Variants of a minibinder against a DUF4178 domain-containing protein

The target is a DUF4178 domain-containing protein from Gammaproteobacteria, possibly a single domain of it. The site combines several strand residues with nearby loops and the start of the chain, and a 66-residue minibinder meets it mainly through two helices.

Target sequence: MHLKPKTPKKINGRVKSLIQELNLDHKNSTFLRLTARDKSYRAGYCFNNCELESKKTGAKVVYGWQIWEDPKKSFIEAEFHAVIKENGSLLDISPRQTGEEKILFIEDSLRSSGRKSDDAWYSWTNLKMINGFVAETVKECEVVELDETYSELRILEG

Starting binder sequence: MEVSEEDYEDIKIYARYLKNVYKHYKNGEISEEEFEAHLYSLLDQLEDYDDDVIIVFLIEAIEELR

Predicted starting complex, target first:
């Protein structure tokens, strides 16, 4: 039986503990549904999707964390993510390969992503927790796109 | 060793979790009873994996605990 994290159903104690570990306030978290935009926006490319949308419409890019949990395993994780802000509202414009229609998102104004090269982005690794204890800490990394369906994550030792 | 990539990724997460719980116990931040509760919780979660996977977990855990 493998870890199968999904969007939390509510802001429960595990979610609050995870957000506290990120030094963020759980009251700023929100559920976002996919907002269909340009058909060229692709799963796994949220930074690029948001960069293109911002260029096209002037919407602001907002960085933060999408939250996933497997409650049977007491497992929870945060994955660095980008969305847009339009007319004061946050909109997730990036499709998901798994078909998840909504995410739990929290903004992190202290972290951003950016293009390192034509095929690489600065990013952060997932925070992972089990039973209230950190299993994986957040680390600075780069995501290197090797082809349209495969990328490699490289930890940046600081 | 015949451990799937999916199982191996899970094992690494569990091994690092054990390392961190042990660190807190060693530093006096949690009691022996709390540490043991985490061990039993971990064993419960590993129970659903094949014996080969559990052996690889033990190897990984030893490396993490050094």
């Amino acid at each position: 039986m493998h870890l199968k994290p999904k969007t939390p159903k509510k802001i429960n104690g595990r979610v609050k503990s995870l957000i506290q570990e990120l030094n963020l306030d759980h009251k700023n978290s929100t559920f976002l549904r996919l907002t269909a935009r340009d058909k060229s926006y692709r799963a796994g490319y949220c930074f690029n999707n948001c960069e293109l949308e911002s260029k096209k419409t002037g919407a602001k890019v907002v960085y933060g964390w999408q939250i996933w949990e497997d409650p049977k395993k007491s497992f929870i994780e945060a994955e660095f993510h980008a969305v847009i802000k339009e007319n004061g509202s946050l909109l997730d414009i990036s499709p998901r390969q798994t078909g998840e229609e909504k995410i739990l998102f929290i903004e992190d104004s202290l972290r951003s992503s950016g293009r390192k090269s034509d095929d690489a982005w600065y990013s952060w690794t997932n925070l992972k927790m089990i039973n209230g204890f950190v299993a994986e800490t957040v680390k600075e990394c780069e995501v290197v796109e090797l082809d349209e369906t495969y990328s490699e994550l490289r930890i940046l030792e600081g | 060793m015949e451990v799937s990539e999916e199982d191996y990724e899970d094992i690494k997460i569990y091994a690092r979790y054990l390392k961190n719980v042990y660190k807190h116990y060693k530093n006096g931040e949690i009691s022996e009873e709390e540490f043991e509760a985490h061990l039993y919780s971990l064993l419960d979660q590993l129970e659903d994996y094949d014996d080969d996977v559990i052996i690889v977990f033990l190897i990984e855990a030893i490396e993490e605990l050094r």

All structures and effects on binding described here are computed, and none was measured in a laboratory. Each round edits the best binder so far, called the reference, and is compared with it.

Does E6D make the binder stick better to the target? No, predicted binding stays roughly where it was. Glu6, in the binder's first helix, rests against target His2, while the shorter Asp6 makes no lasting contact. Elsewhere, binder Tyr49 picks up His2, and binder Asp48 takes over its hydrogen bond to the backbone of target Met1. The Glu6 contact seems easy to replace, and the starting design remains the reference.

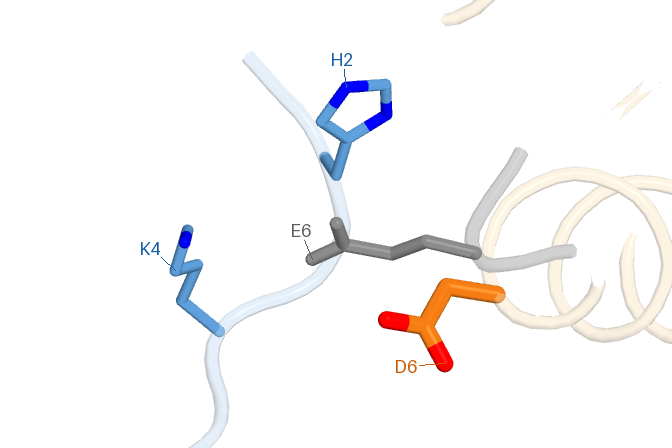
E6D beside target His2 and Lys4, with the old side chain in gray, the new one in orange and target residues in blue. Here and below, any dashes link polar atoms that lie close in one sampled model; the text follows the consensus of the predictions, so the two can differ.

Does D10E/N20S give the target a stronger partner than the reference? Yes, a stronger one is predicted. Both edits lie in the first helix. Asp10 touches target Leu3 and hydrogen bonds to its backbone; Glu10 does the same and also packs against target His2 and hydrogen bonds to it. Ser20 keeps the hydrogen bond that Asn20 makes to the backbone of target Val134. Glutamate's longer reach is a plausible reason for the gain, though the edits are not tested separately. Both are carried forward.

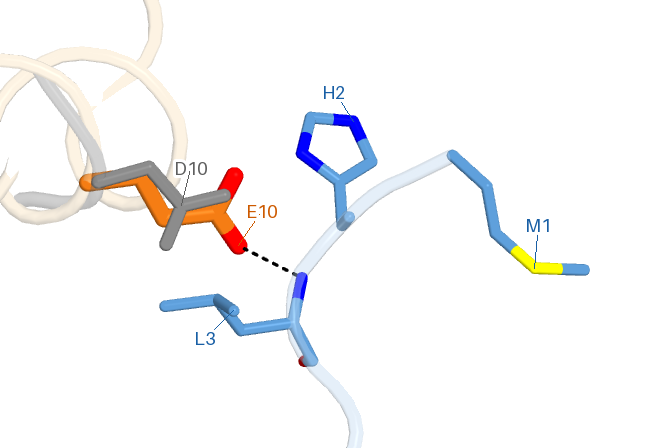
D10E with target Met1, His2 and Leu3.

Does I13R/R16M leave binding better or worse? Far worse, by prediction. In the reference's first helix, Ile13 lies against target Lys128, and Arg16 touches target Ala135 and forms a salt bridge with target Glu136. The variant cannot be placed reliably on the target, so its contacts are unknown. An arginine beside Lys128 could bring like charges together, and methionine cannot form a salt bridge, but neither edit can be singled out.

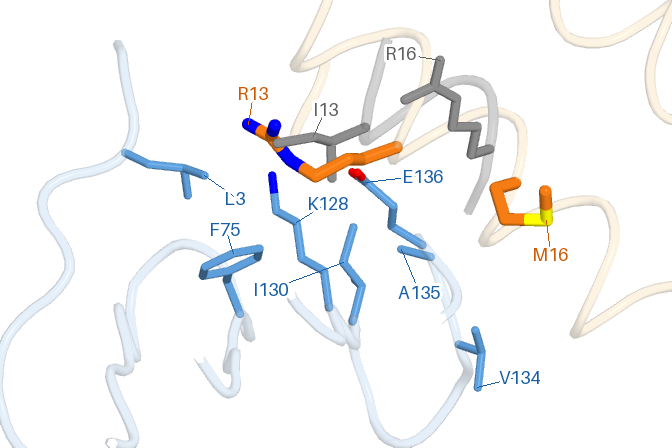
I13R/R16M among target Leu3, Phe75, Lys128, Ile130 and Glu136.

Does E10Y help the binder hold the target? No, it makes modelled binding worse. Tyr10 lies against target Met1 and Leu3 but lacks Glu10's hydrogen bonds to target His2 and the Leu3 backbone. Binder Asp7 also loses its bond to His2. New contacts elsewhere, including a hydrogen bond from binder Tyr14 to the backbone of target Lys73, apparently do not make up for this polar network. Glu10 stays.

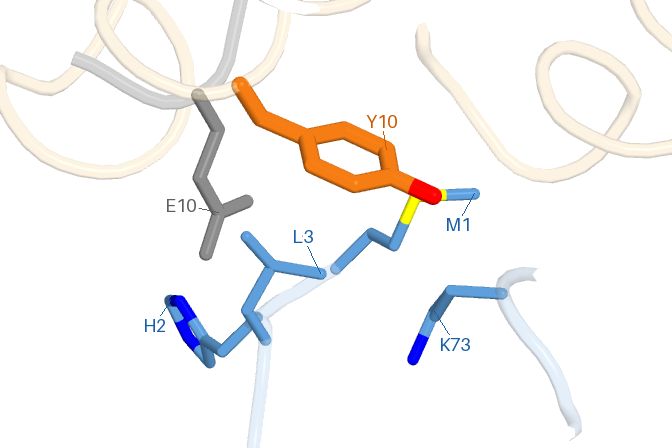
E10Y near target Met1, His2, Leu3 and Lys73.

Does the target get a stronger partner with Q45F? Yes, the prediction is for a stronger one. Gln45, in the binder's second helix, touches target Lys73. Phe45 keeps that contact, reaches target Ile130 and hydrogen bonds to Lys73 through its own backbone. The ring probably suits the nonpolar surface offered by the isoleucine and the lysine's carbon chain, enough to outweigh a lost hydrogen bond between binder Ser41 and target Asn131. Q45F joins the reference.

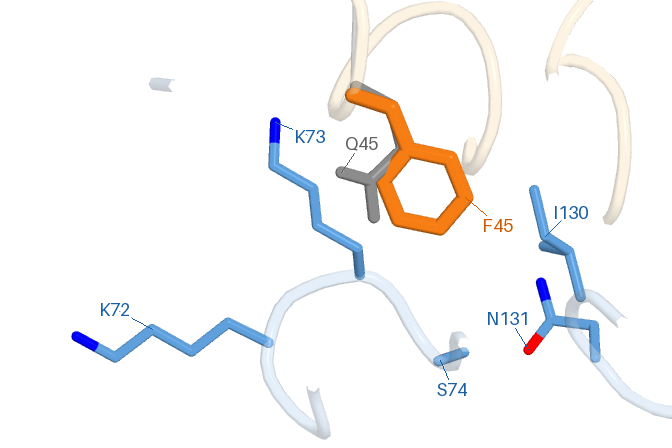
Q45F with target Lys72, Lys73, Ser74, Ile130 and Asn131.

Is binding better or worse with V21Y/I30W? It is computed to be far worse. Binder Val21, in the first helix, and Ile30, in the following loop, both sit against target Phe133. With large aromatic side chains in their places, no dependable bound arrangement emerges. Crowding around Phe133 or within the binder is a reasonable guess, and either edit or both could be responsible.

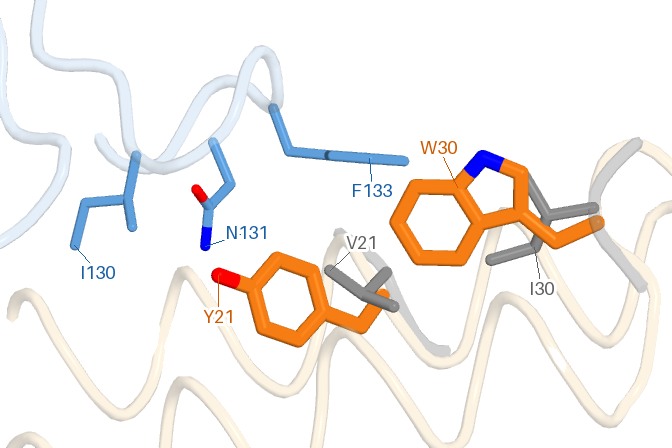
V21Y/I30W laid onto the reference's pose, beside target Ile130, Asn131 and Phe133.

Does R16P/F45W make the binder stick better? No, predicted binding becomes much worse. The edits replace Arg16, which pairs with target Glu136, and Phe45, which covers target Lys73 and Ile130, and the variant's position on the target is uncertain. Proline lacks the backbone hydrogen that a helix needs, while tryptophan may be too bulky for its spot. This round cannot separate the two explanations.

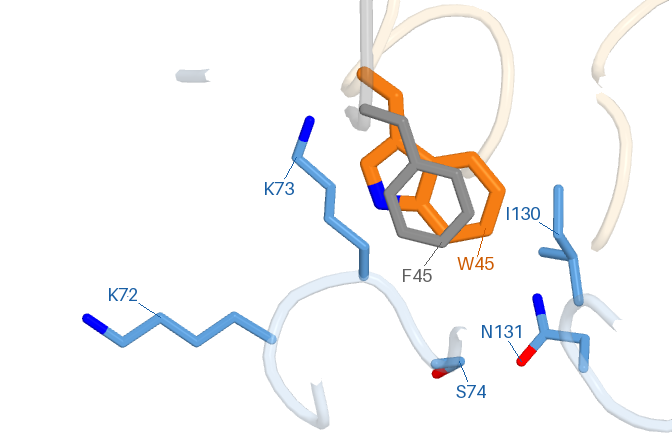
F45W with target Lys72, Lys73, Ser74, Ile130 and Asn131.

Does E10L offer the target a stronger partner? No, a far weaker one is expected. Leu10 still touches target Leu3, but Glu10's hydrogen bonds are gone, as are those from binder Asp7 to target His2 and from the binder's Phe45 backbone to target Lys73. Binder Ser41 and Tyr49 regain hydrogen bonds without rescuing the result. Together with E10Y, this suggests that position 10 needs polar bonding as well as packing.

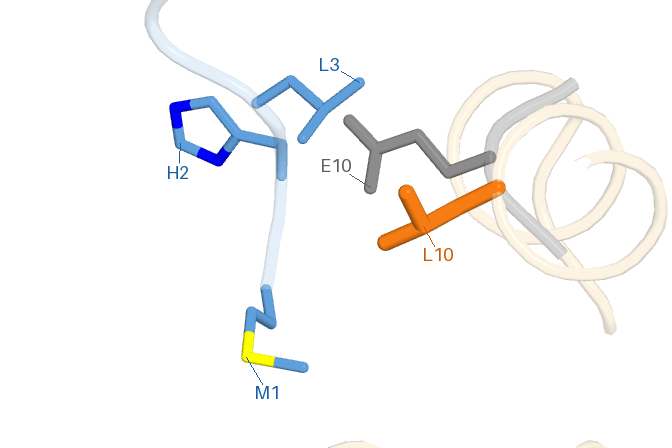
E10L beside target Met1, His2 and Leu3.

Does Y17S leave the binder holding the target better or worse? Worse, as modelled. Tyr17, in the first helix, spreads across target Ile130, Asn131 and Phe133 and hydrogen bonds to Asn131. The small Ser17 touches only target Ile130 and Ala135. Binder His38 and Ser41 form their own hydrogen bonds to Asn131, so the loss may owe more to the missing ring and its broad packing. Tyr17 is retained.

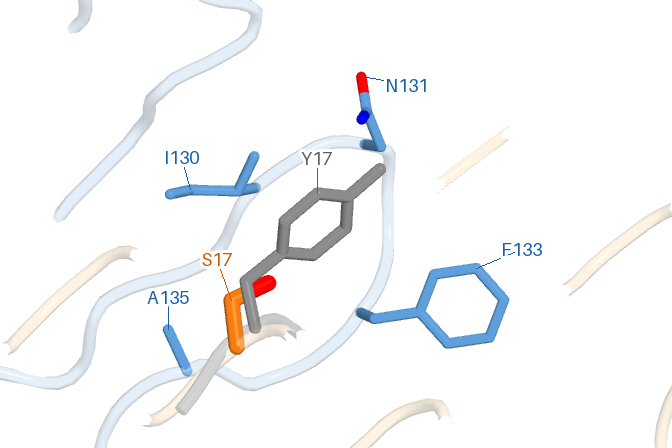
Y17S with target Ile130, Asn131, Phe133 and Ala135.

Does I13T improve the binder's grip? No, it worsens predicted binding. In the current reference, Ile13 fits against target Phe75 and Lys128, whereas Thr13 only grazes them and their neighbors. Threonine is smaller and more polar, and it probably leaves this largely nonpolar patch underfilled.

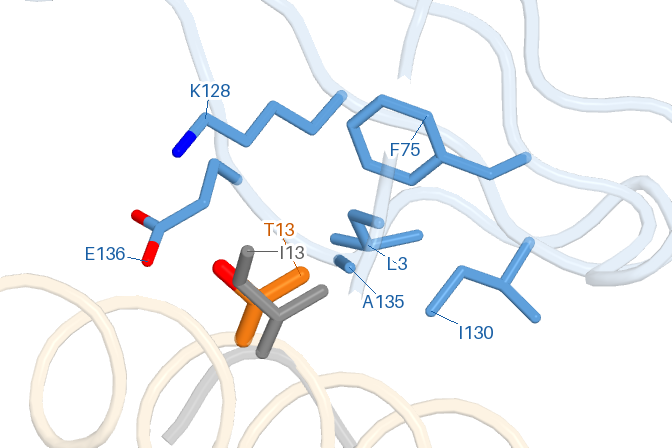
I13T among target Leu3, Phe75, Lys128, Ile130, Ala135 and Glu136.

Does H38N give the target a stronger partner than the reference? Yes, a stronger one by computation. His38, in the binder's second helix, touches target Asn131 and Phe133, while Asn38 touches only Phe133. A smaller polar side chain may fit more comfortably here, but the contacts do not explain the gain. H38N is carried forward.

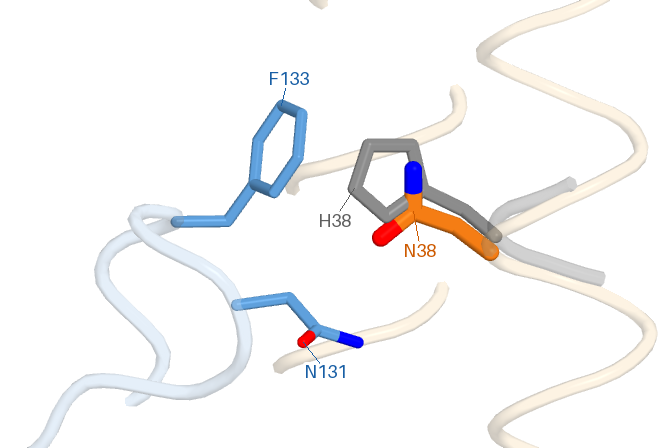
H38N beside target Asn131 and Phe133.

Does R16K/S41A leave binding better or worse? Neither; predicted binding looks about equal. Lys16 keeps the positive charge and reproduces Arg16's contacts with target Ala135 and Glu136, salt bridge included. In the binder's second helix, Ser41 and Ala41 alike only brush target Asn131. The interface hardly changes, and the reference stays as it is.

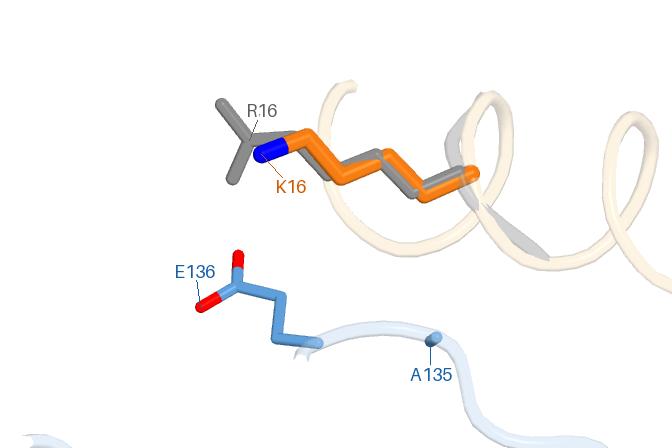
R16K with target Ala135 and Glu136.

Does R16N make the binder stick better? No, modelled binding stays about the same. Asn16 gives up the salt bridge to target Glu136, but still touches target Ala135 and adds a hydrogen bond to its backbone. The salt bridge therefore seems dispensable, at least when another polar contact replaces it. The reference keeps Arg16.

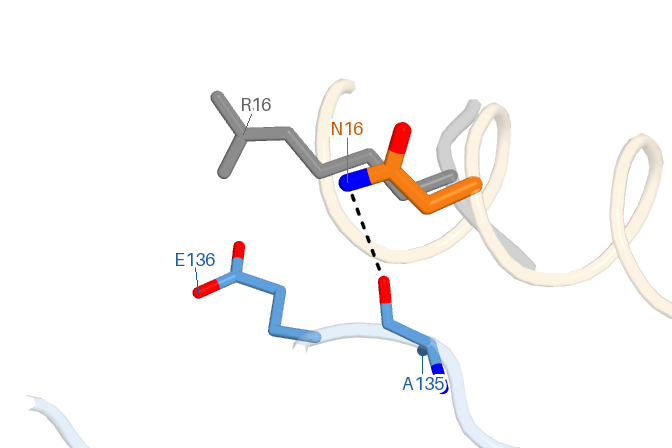
R16N with target Ala135 and Glu136.

Is the binder a stronger partner with E34Q? No, it is predicted to be an equivalent one. Glu34, in the second helix, only skims target Phe133, and Gln34 has no consistent contact with the target. The charge at this peripheral position appears to matter little, and the edit is not kept.

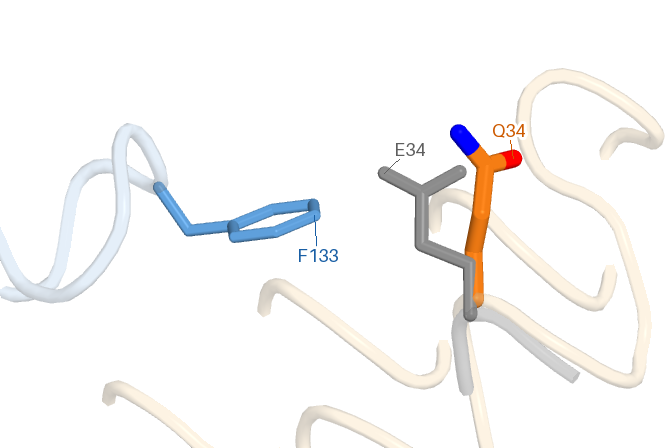
E34Q near target Phe133.

Is binding better or worse after Y17V/S20R? Far worse, in the prediction. Val17 touches target Ile130, Phe133 and Ala135 but loses Tyr17's packing and hydrogen bond with target Asn131. Arg20 keeps Ser20's bond to the backbone of target Val134 and also leans on that residue. Farther off, binder Glu10 bonds to the backbone of target His2 instead of its side chain, and binder Ile30 leaves Phe133. Harm from losing the tyrosine would agree with Y17S, but the bulky arginine may contribute too.

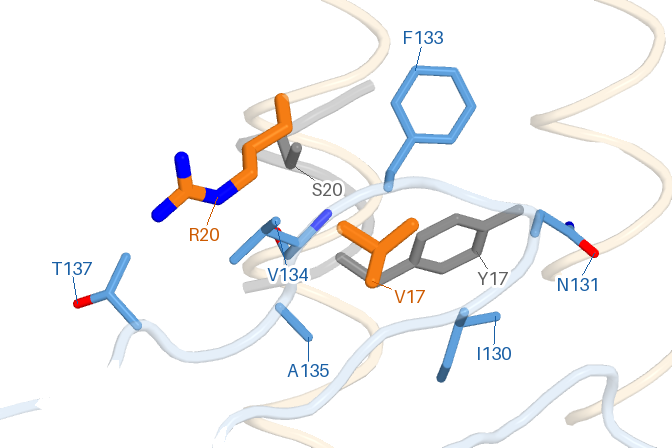
Y17V/S20R among target Ile130, Asn131, Phe133, Val134, Ala135 and Thr137.

Does V21E tighten the binder's hold? No, it makes computed binding far worse. Val21 provides a small nonpolar surface for target Phe133, and with Glu21 the binder has no trustworthy placement on the target. The likely reason is the cost of partly burying a negative charge against an aromatic ring.

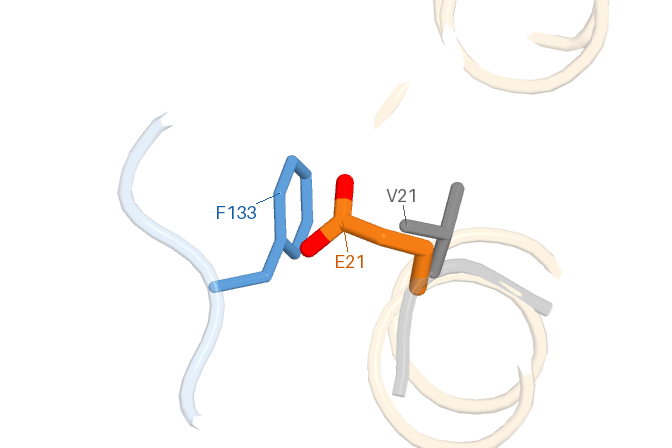
V21E laid onto the reference's pose, beside target Phe133.

Does I13M/Y17L give the target a stronger partner? No, a much weaker one is predicted. Met13 keeps Ile13's contact with target Phe75 but trades target Lys128 for Leu3 and Ile130. Leu17 stays on target Ile130 and Phe133 but cannot make Tyr17's hydrogen bond to target Asn131, which bonds to binder Ser41 instead. Binder Arg16 also leaves target Ala135, and binder Phe45 loses its backbone bond to target Lys73. Nonpolar character alone seems insufficient for this pair, though each edit's share is unknown.

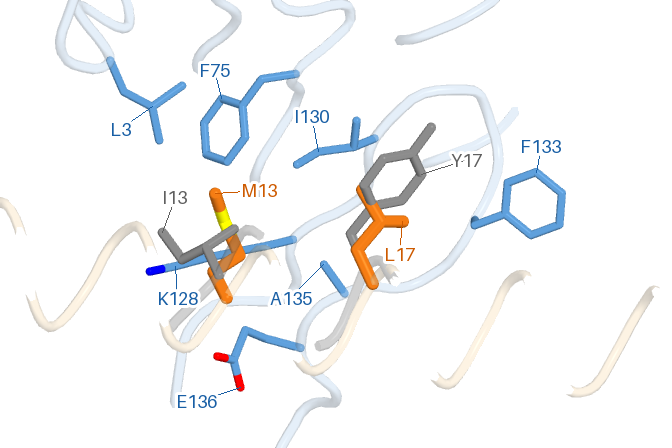
I13M/Y17L among target Leu3, Phe75, Lys128, Ile130 and Phe133.

The best design of the series carries D10E/N20S/H38N/Q45F. It is predicted to bind far better than the start, and its interface is modelled with confidence.

Final binder sequence: MEVSEEDYEEIKIYARYLKSVYKHYKNGEISEEEFEANLYSLLDFLEDYDDDVIIVFLIEAIEELR

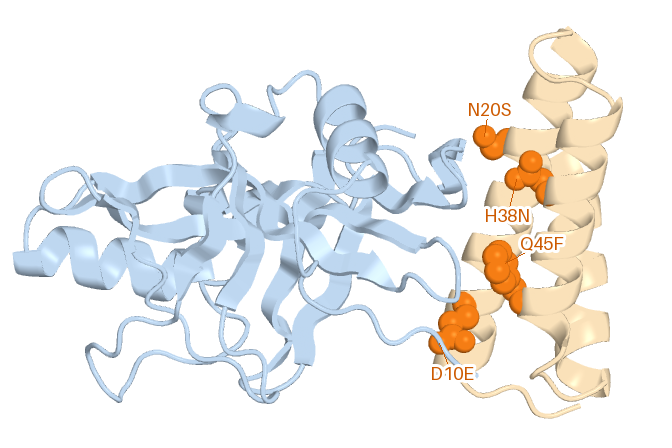
The whole final complex, with the target in pale blue, the binder in pale orange and the side chains that differ from the start as orange spheres.

What, then, does this target want from a binder? The predictions favor a first helix that combines polar bonding with closely fitted packing. Glutamate at binder position 10 hydrogen bonds to target His2 and the Leu3 backbone, with binder Asp7 also bonding to His2. Isoleucine at 13 fills the space by target Phe75 and Lys128, and tyrosine at 17 spans target Ile130 and Phe133 while bonding to Asn131. Serine at 20, favored in company with Glu10, bonds to the backbone of target Val134. Binder Val21, His24 and Ile30 surround target Phe133. On the second helix, the predictions prefer asparagine to histidine at 38, and phenylalanine to glutamine at 45, against target Lys73 and Ile130.

Binder positions 6, 34 and 41 tolerate the mild changes tried, and 16 accepts lysine or asparagine. The predictions disfavor tyrosine or leucine at 10, small polar side chains at 13 or 17, and a negative charge at 21. On the less certain evidence of paired edits, they also argue against proline within the first helix, arginine at 13 or 20, aliphatic replacements for Tyr17, and bulkier aromatic side chains at 21, 30 or 45.